User: The target is the bacterial Dam-replacing protein HTH domain-containing protein: MKWKDAVRQAIVRVASNRPGRVFSLAELREAELARIVRDTGSRGATPERTLERECQELRDLGFIEFVDNDGTYRLR

The starting binder is a nanobody, numbered sequentially along its chain: QVQLVESGGGLVQPGGSLRLSCAASGITISNAVMGWYRQAPGKQRELVARSDISYPPRYADSVKGRFTISRDNDKSTVYLQMNSLKPEDTAVYYCNILKYDPELGEIIDSWGQGTQVTVSS

Backbone model:
Amino acid sequence: MKWKDAVRQAIVRVASNRPGRVFSLAELREAELARIVRDTGSRGATPERTLERECQELRDLGFIEFVDNDGTYRLR
Amino acid sequence: QVQLVESGGGLVQPGGSLRLSCAASGITISNAVMGWYRQAPGKQRELVARSDISYPPRYADSVKGRFTISRDNDKSTVYLQMNSLKPEDTAVYYCNILKYDPELGEIIDSWGQGTQVTVSS
Repeated sequence: MKWKDAVRQAIVRVASNRPGRVFSLAELREAELARIVRDTGSRGATPERTLERECQELRDLGFIEFVDNDGTYRLR
Repeated sequence: QVQLVESGGGLVQPGGSLRLSCAASGITISNAVMGWYRQAPGKQRELVARSDISYPPRYADSVKGRFTISRDNDKSTVYLQMNSLKPEDTAVYYCNILKYDPELGEIIDSWGQGTQVTVSS
């Protein structure tokens, strides 16, 4: 499974658990990172940084958006 | 095509029990957010119970301790065990699936047609 697809699936679960479809990177990491690493077969030493980069890329693609400067995203 | 079919509704006396089932076809549910919602006449649809693989089940305050959501991923089926039923539980109960589909590149947000639950003396 590709990282972006695994991260999109994880965001749906995390964002839908809160009003307004919002989540933080910390919430996503704590709830989903182990599953993402398993499902993608990732072997990198810094999966937390990879998750952050993938979230930035998903924002650039319009899947999520920043809500504020405190690291809060919204699922669009 | 994704389809959700609810069953198990009916007429029951106060204090009684019912078990609702939601069978999903055309989709696997193991990584999906599954939910039971209800809508009484003249009221907005409200969440009753939610299940997913990342969080503990969540329940509306009005049903905590009485209702239990569960799932059987091999049968693509979600259940709602409803105990100690009250007249206030009378509503149409709907099943919902929420999931990202990487093949379509879309979020799947689909509903069943609903099953009527009536609690009346």

Expert: All structures and binding effects here are predicted from modelled interfaces, not measured.

User: After M34→V, does the binder bind the target more or less avidly?

Expert: Apparently neither; predicted binding is about the same, so the starting design remains the incumbent. Neither side chain at this CDR1 position keeps steady contact with the target. Binder N31 loses its hydrogen bond to target Q9, at no evident cost.

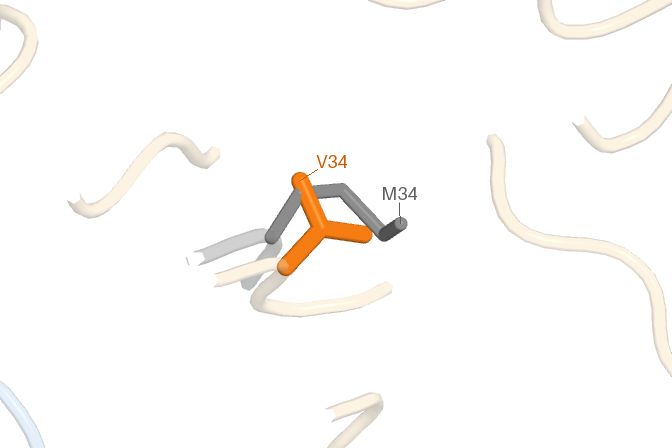
M34→V, old side chain gray and new orange, with no target residue (blue in other close-ups) near enough to draw. Each close-up shows one of several predicted models, with close polar atoms joined by dashes; a bond that most other predictions lack is treated as absent in the text.

User: What does I53→L do to the strength of the complex?

Expert: It is predicted to weaken it greatly. In CDR2, I53 rests against target R13 and R35, and its backbone hydrogen-bonds to R35. The leucine candidate cannot be placed reliably, suggesting that the fit depends on how the side chain branches.

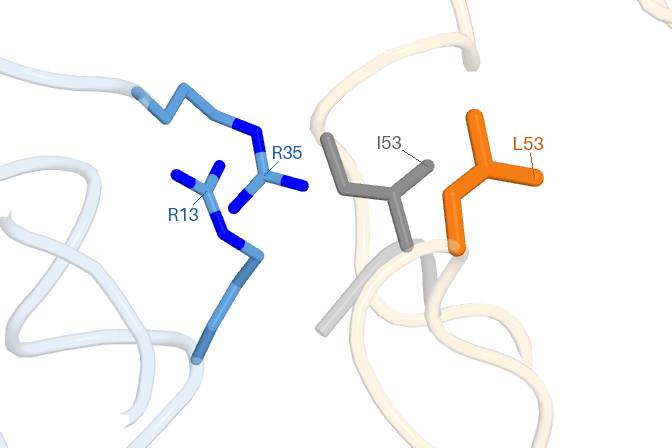
I53→L overlaid on the incumbent's pose, with target R13 and R35.

User: True or false: Y55→L strengthens binding to the target.

Expert: False; predicted binding gets much weaker. Y55 in CDR2 lies against target V14 and N17, whereas leucine yields no dependable binding arrangement. It is hydrophobic, but may lack the reach and flat face to cover that patch.

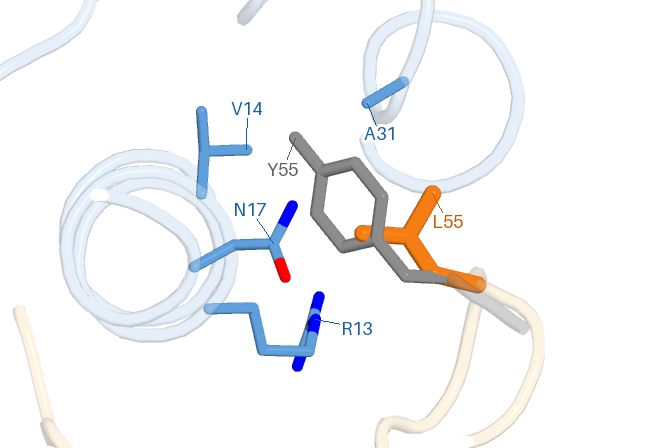
Y55→L overlaid on the incumbent's pose, with target R13, V14, N17 and A31.

User: After Y55→N, is binding more or less avid?

Expert: Far less avid, the prediction suggests. Asparagine loses target V14 and only grazes N17. Binder N31 also loses its backbone hydrogen bond to target R13, and binder I107 its contact with target V12, so the ring may help seat the other loops.

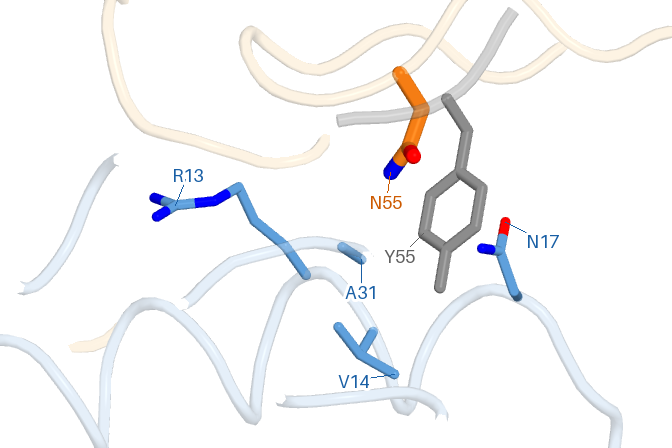
Y55→N beside target R13, V14, N17 and A31.

User: What does V33→R do to the complex?

Expert: It weakens it sharply in the model. V33 in CDR1 sits against target R13, and with arginine the binder's placement becomes uncertain. A long, positive side chain probably crowds this spot and may repel R13.

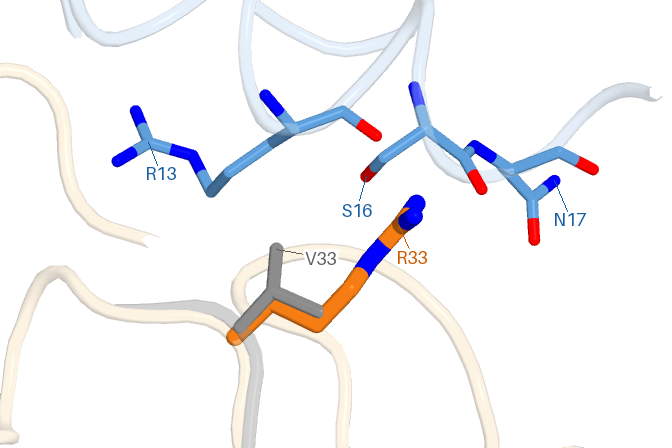
V33→R overlaid on the incumbent's pose, with target R13, S16 and N17.

User: True or false: Y100→R strengthens binding.

Expert: False; computed binding is far weaker. Y100 in CDR3 nestles against target D5, R8, Q9 and F63 and hydrogen-bonds to R8. Arginine gives no trustworthy complex, plausibly because it removes the aromatic ring and brings positive charge near R8.

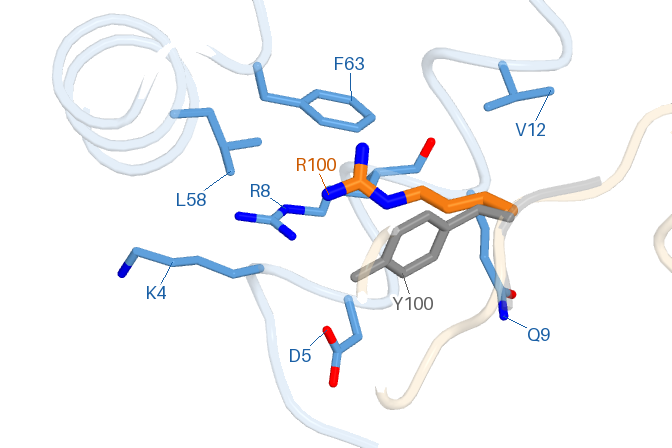
Y100→R overlaid on the incumbent's pose, with target residues including D5, R8, Q9 and F63.

User: With S54→G, does the binder hold on more or less tightly?

Expert: Much less tightly, by the prediction. S54 in CDR2 hydrogen-bonds to target R13, E32 and R35, while the glycine candidate finds no clear position. Losing the hydroxyl likely disrupts that network, and glycine may also loosen the loop.

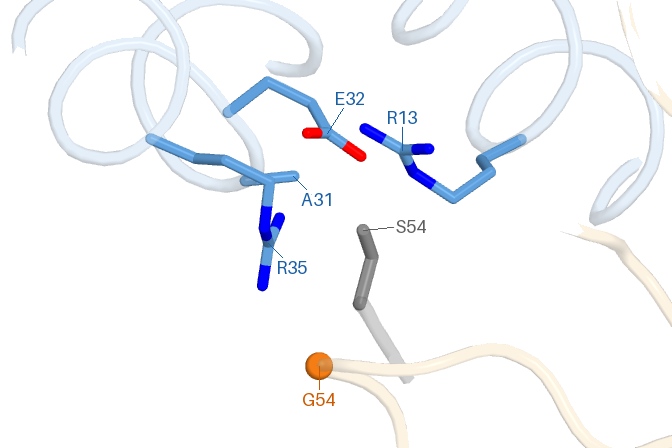
S54→G overlaid on the incumbent's pose, with target R13, A31, E32 and R35.

User: How does R50→N affect the strength of the complex?

Expert: It is expected to weaken it greatly. R50 in CDR2 hydrogen-bonds to the backbone of target S16. Asparagine may be too short to span that gap, though its complex is too uncertain to show new contacts.

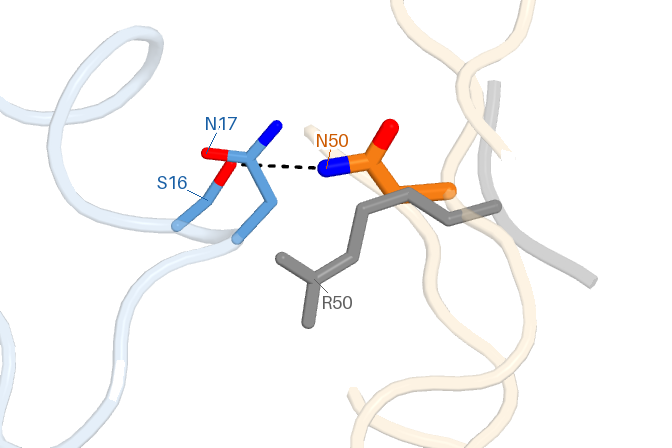
R50→N beside target S16 and N17.

User: True or false: Y100→L strengthens binding.

Expert: False; modelled binding falls steeply. No reliable interface replaces tyrosine's contacts with target D5, R8, Q9 and F63. Since neutral leucine suffers as arginine does, the missing tyrosine seems a better explanation than added charge alone.

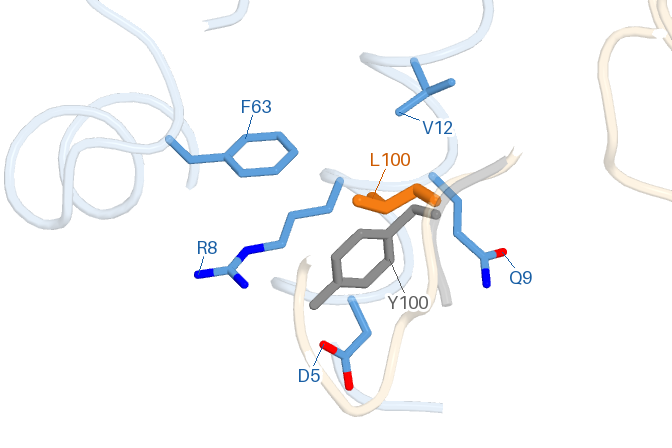
Y100→L overlaid on the incumbent's pose, with target D5, R8, Q9, V12 and F63.

User: After S30→D, does the binder bind more or less avidly?

Expert: More avidly, the prediction suggests, and this candidate becomes the incumbent. Neither residue at this CDR1 position steadily touches the target, and binder N31 loses its hydrogen bond to target Q9. Negative charge might suit this arginine-rich surface, but direct contacts do not explain the gain.

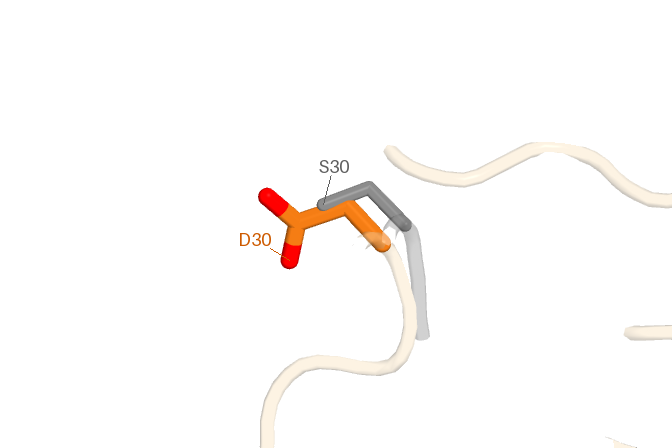
S30→D, with no target residue near enough to draw.

User: With D30 carried forward, what does Y100→F do to the strength of the complex?

Expert: Nothing notable is predicted, so the incumbent keeps Y100. Phenylalanine still lies against target R8, Q9 and F63, but gives up the D5 contact, the hydrogen bond to R8 and a backbone hydrogen bond that the incumbent makes to Q9. Alongside the arginine and leucine results, this points to the ring mattering more than the hydroxyl.

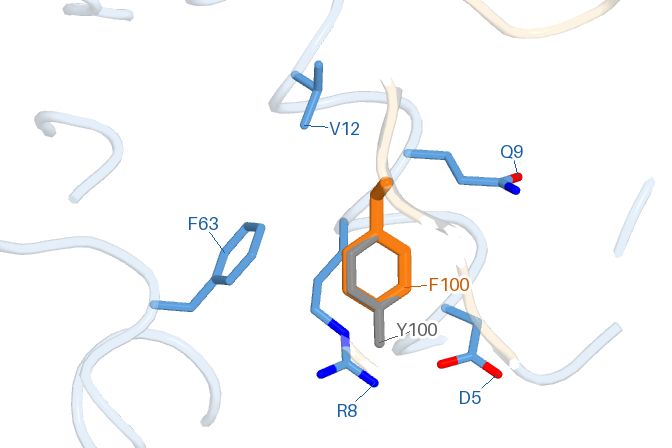
Y100→F beside target D5, R8, Q9, V12 and F63.

User: True or false: Y55→L strengthens binding when the binder carries D30.

Expert: False; predicted binding is again much weaker. Tyrosine's fit against target V14 and N17 gives way to an unresolved arrangement, so D30 does not appear to compensate.

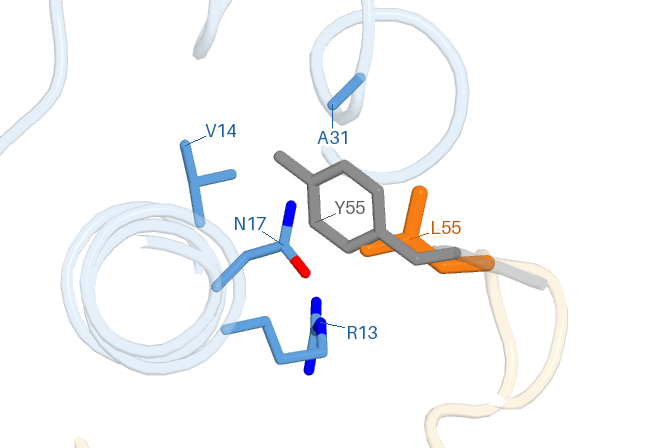
Y55→L overlaid on the incumbent's pose, with target R13, V14, N17 and A31.

User: After L98→N, is binding more or less avid?

Expert: Far less avid in the model. L98 in CDR3 meets target V12, and the asparagine candidate has no convincing placement. A polar amide is probably a poor partner for that hydrophobic side chain.

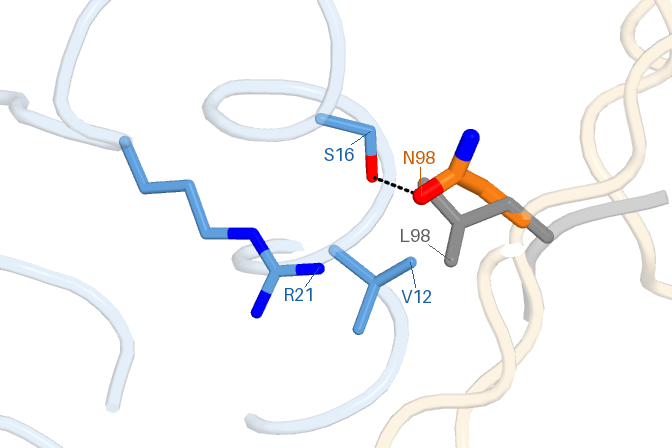
L98→N beside target V12, S16 and R21.

User: What does Y55→T do to the complex?

Expert: It is predicted to weaken it severely, leaving the binder's position in doubt. Short, branched threonine presumably cannot stretch across target V14 and N17 as tyrosine does.

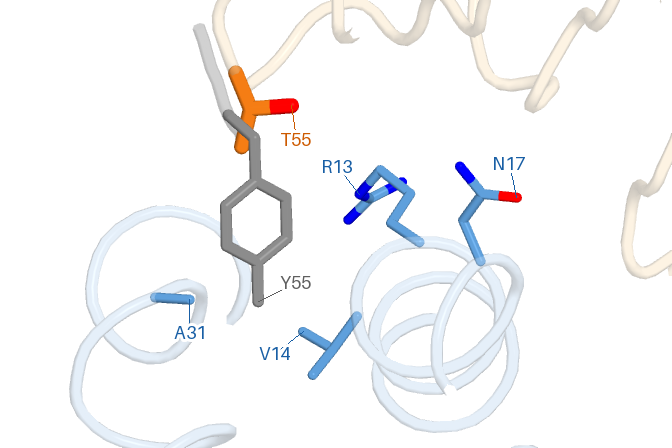
Y55→T beside target R13, V14, N17 and A31.

User: True or false: V33→I strengthens binding.

Expert: False; computed binding gets far weaker. Valine fits against target R13, yet isoleucine, only a methylene larger, gives no dependable complex. Together with V33→R, this mutation suggests there is little spare room here.

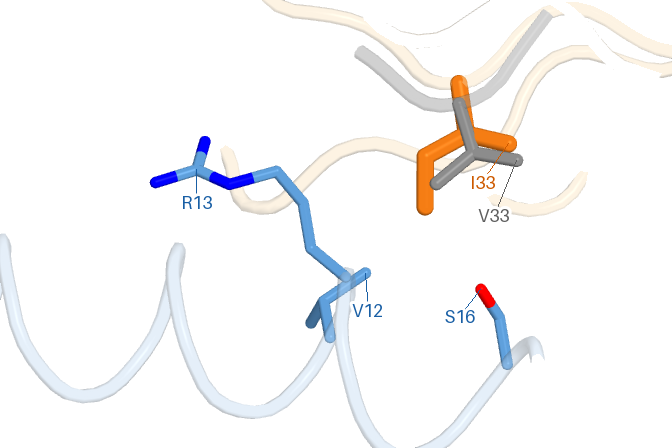
V33→I beside target V12, R13 and S16.

User: With P102→F, does the binder hold on more or less tightly?

Expert: Much less tightly, according to the model. P102 in CDR3 leans on target D5, and phenylalanine leaves the interface poorly defined. Proline may hold the loop in shape, or the larger ring may not fit.

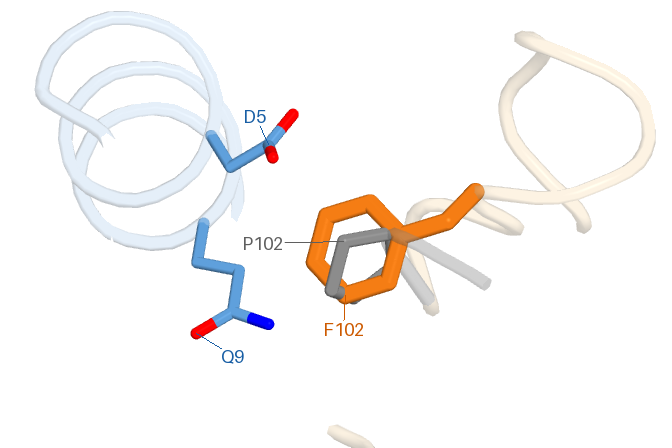
P102→F beside target D5 and Q9.

User: How does R50→Y affect the strength of the complex?

Expert: It weakens it greatly in the prediction. In this incumbent, R50 hydrogen-bonds to target S16 and the R13 backbone, and rests against N17. The tyrosine candidate cannot be positioned with confidence. Like asparagine, it may lack the flexible reach that arginine supplies.

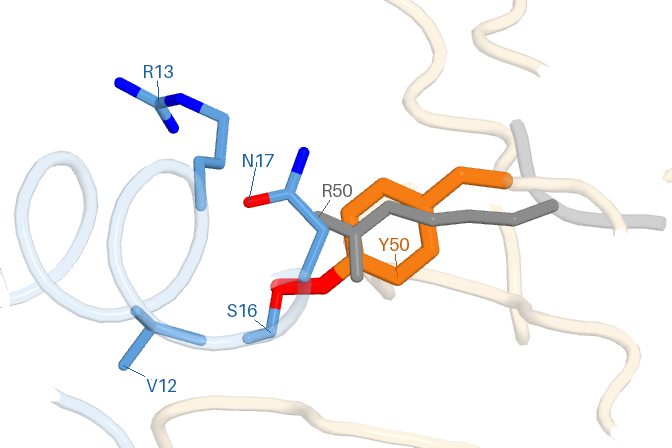
R50→Y beside target V12, R13, S16 and N17.

User: True or false: Y55→K strengthens binding.

Expert: False; binding is expected to be far weaker, and no clear arrangement emerges. Lysine has length but no broad face to lay against target V14 and N17, so reach alone seems insufficient.

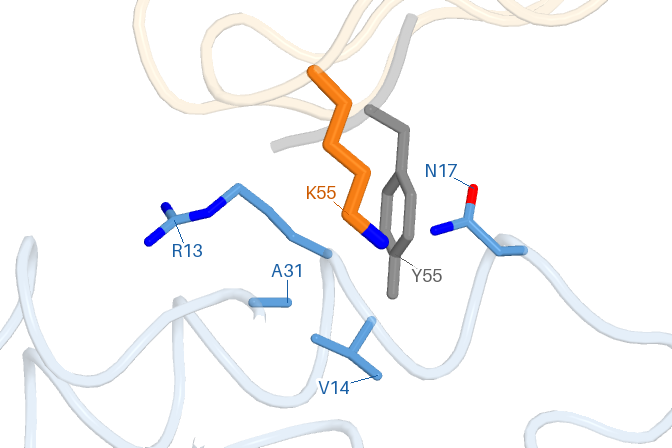
Y55→K beside target R13, V14, N17 and A31.

User: After D52→N, does the binder bind more or less avidly?

Expert: More avidly, the model suggests, making this candidate the incumbent. D52 in CDR2 only brushes target R13, whereas N52 settles against it and hydrogen-bonds to its backbone and to target S16. The likely reason is that an amide can donate hydrogen bonds, which a carboxylate cannot. Binder V33 also gains contact with S16, while binder R50 lets go of target R13, S16 and N17, as though N52 takes over part of its role.

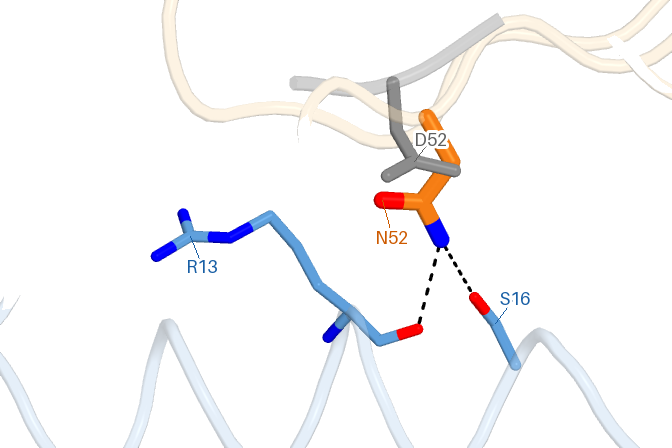
D52→N beside target R13 and S16.

User: Which design is best overall?

Expert: The S30→D/D52→N candidate, which has a confidently modelled interface and is predicted to bind far better than the start: QVQLVESGGGLVQPGGSLRLSCAASGITIDNAVMGWYRQAPGKQRELVARSNISYPPRYADSVKGRFTISRDNDKSTVYLQMNSLKPEDTAVYYCNILKYDPELGEIIDSWGQGTQVTVSS

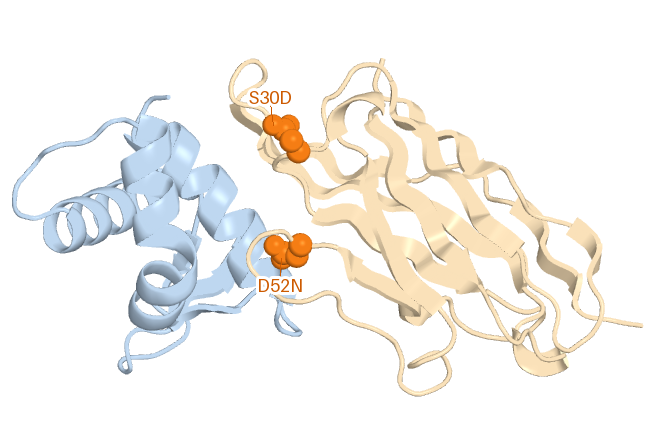
The whole S30→D/D52→N complex, with the target pale blue, the binder pale orange and the mutated side chains as orange spheres.

User: What does this target want from a binder?

Expert: The predictions favor a close fit around target R13, with compact V33, β-branched I53 and the small hydrogen-bonding side chains of N52 and S54 on the binder. They favor aromatic rings on either side: binder Y55 against target V14 and N17, and tyrosine or phenylalanine at binder position 100 against target R8, Q9 and F63.

They also favor hydrophobic L98 against target V12 and P102 against target D5. Binder I107 covers target V12, F63 and L75, while binder N31 and R58 hydrogen-bond to target R13 and N17 respectively, though no mutation tests these positions. Binder D30 appears to help without steady contact.

The predictions argue against enlarging binder residues 33 or 102, shifting the branch at 53, removing the hydroxyl at 54, putting a polar amide at 98 or dropping the ring at 55 or 100. Replacing R50 is also costly alongside D52, but whether it still matters alongside N52 is untested.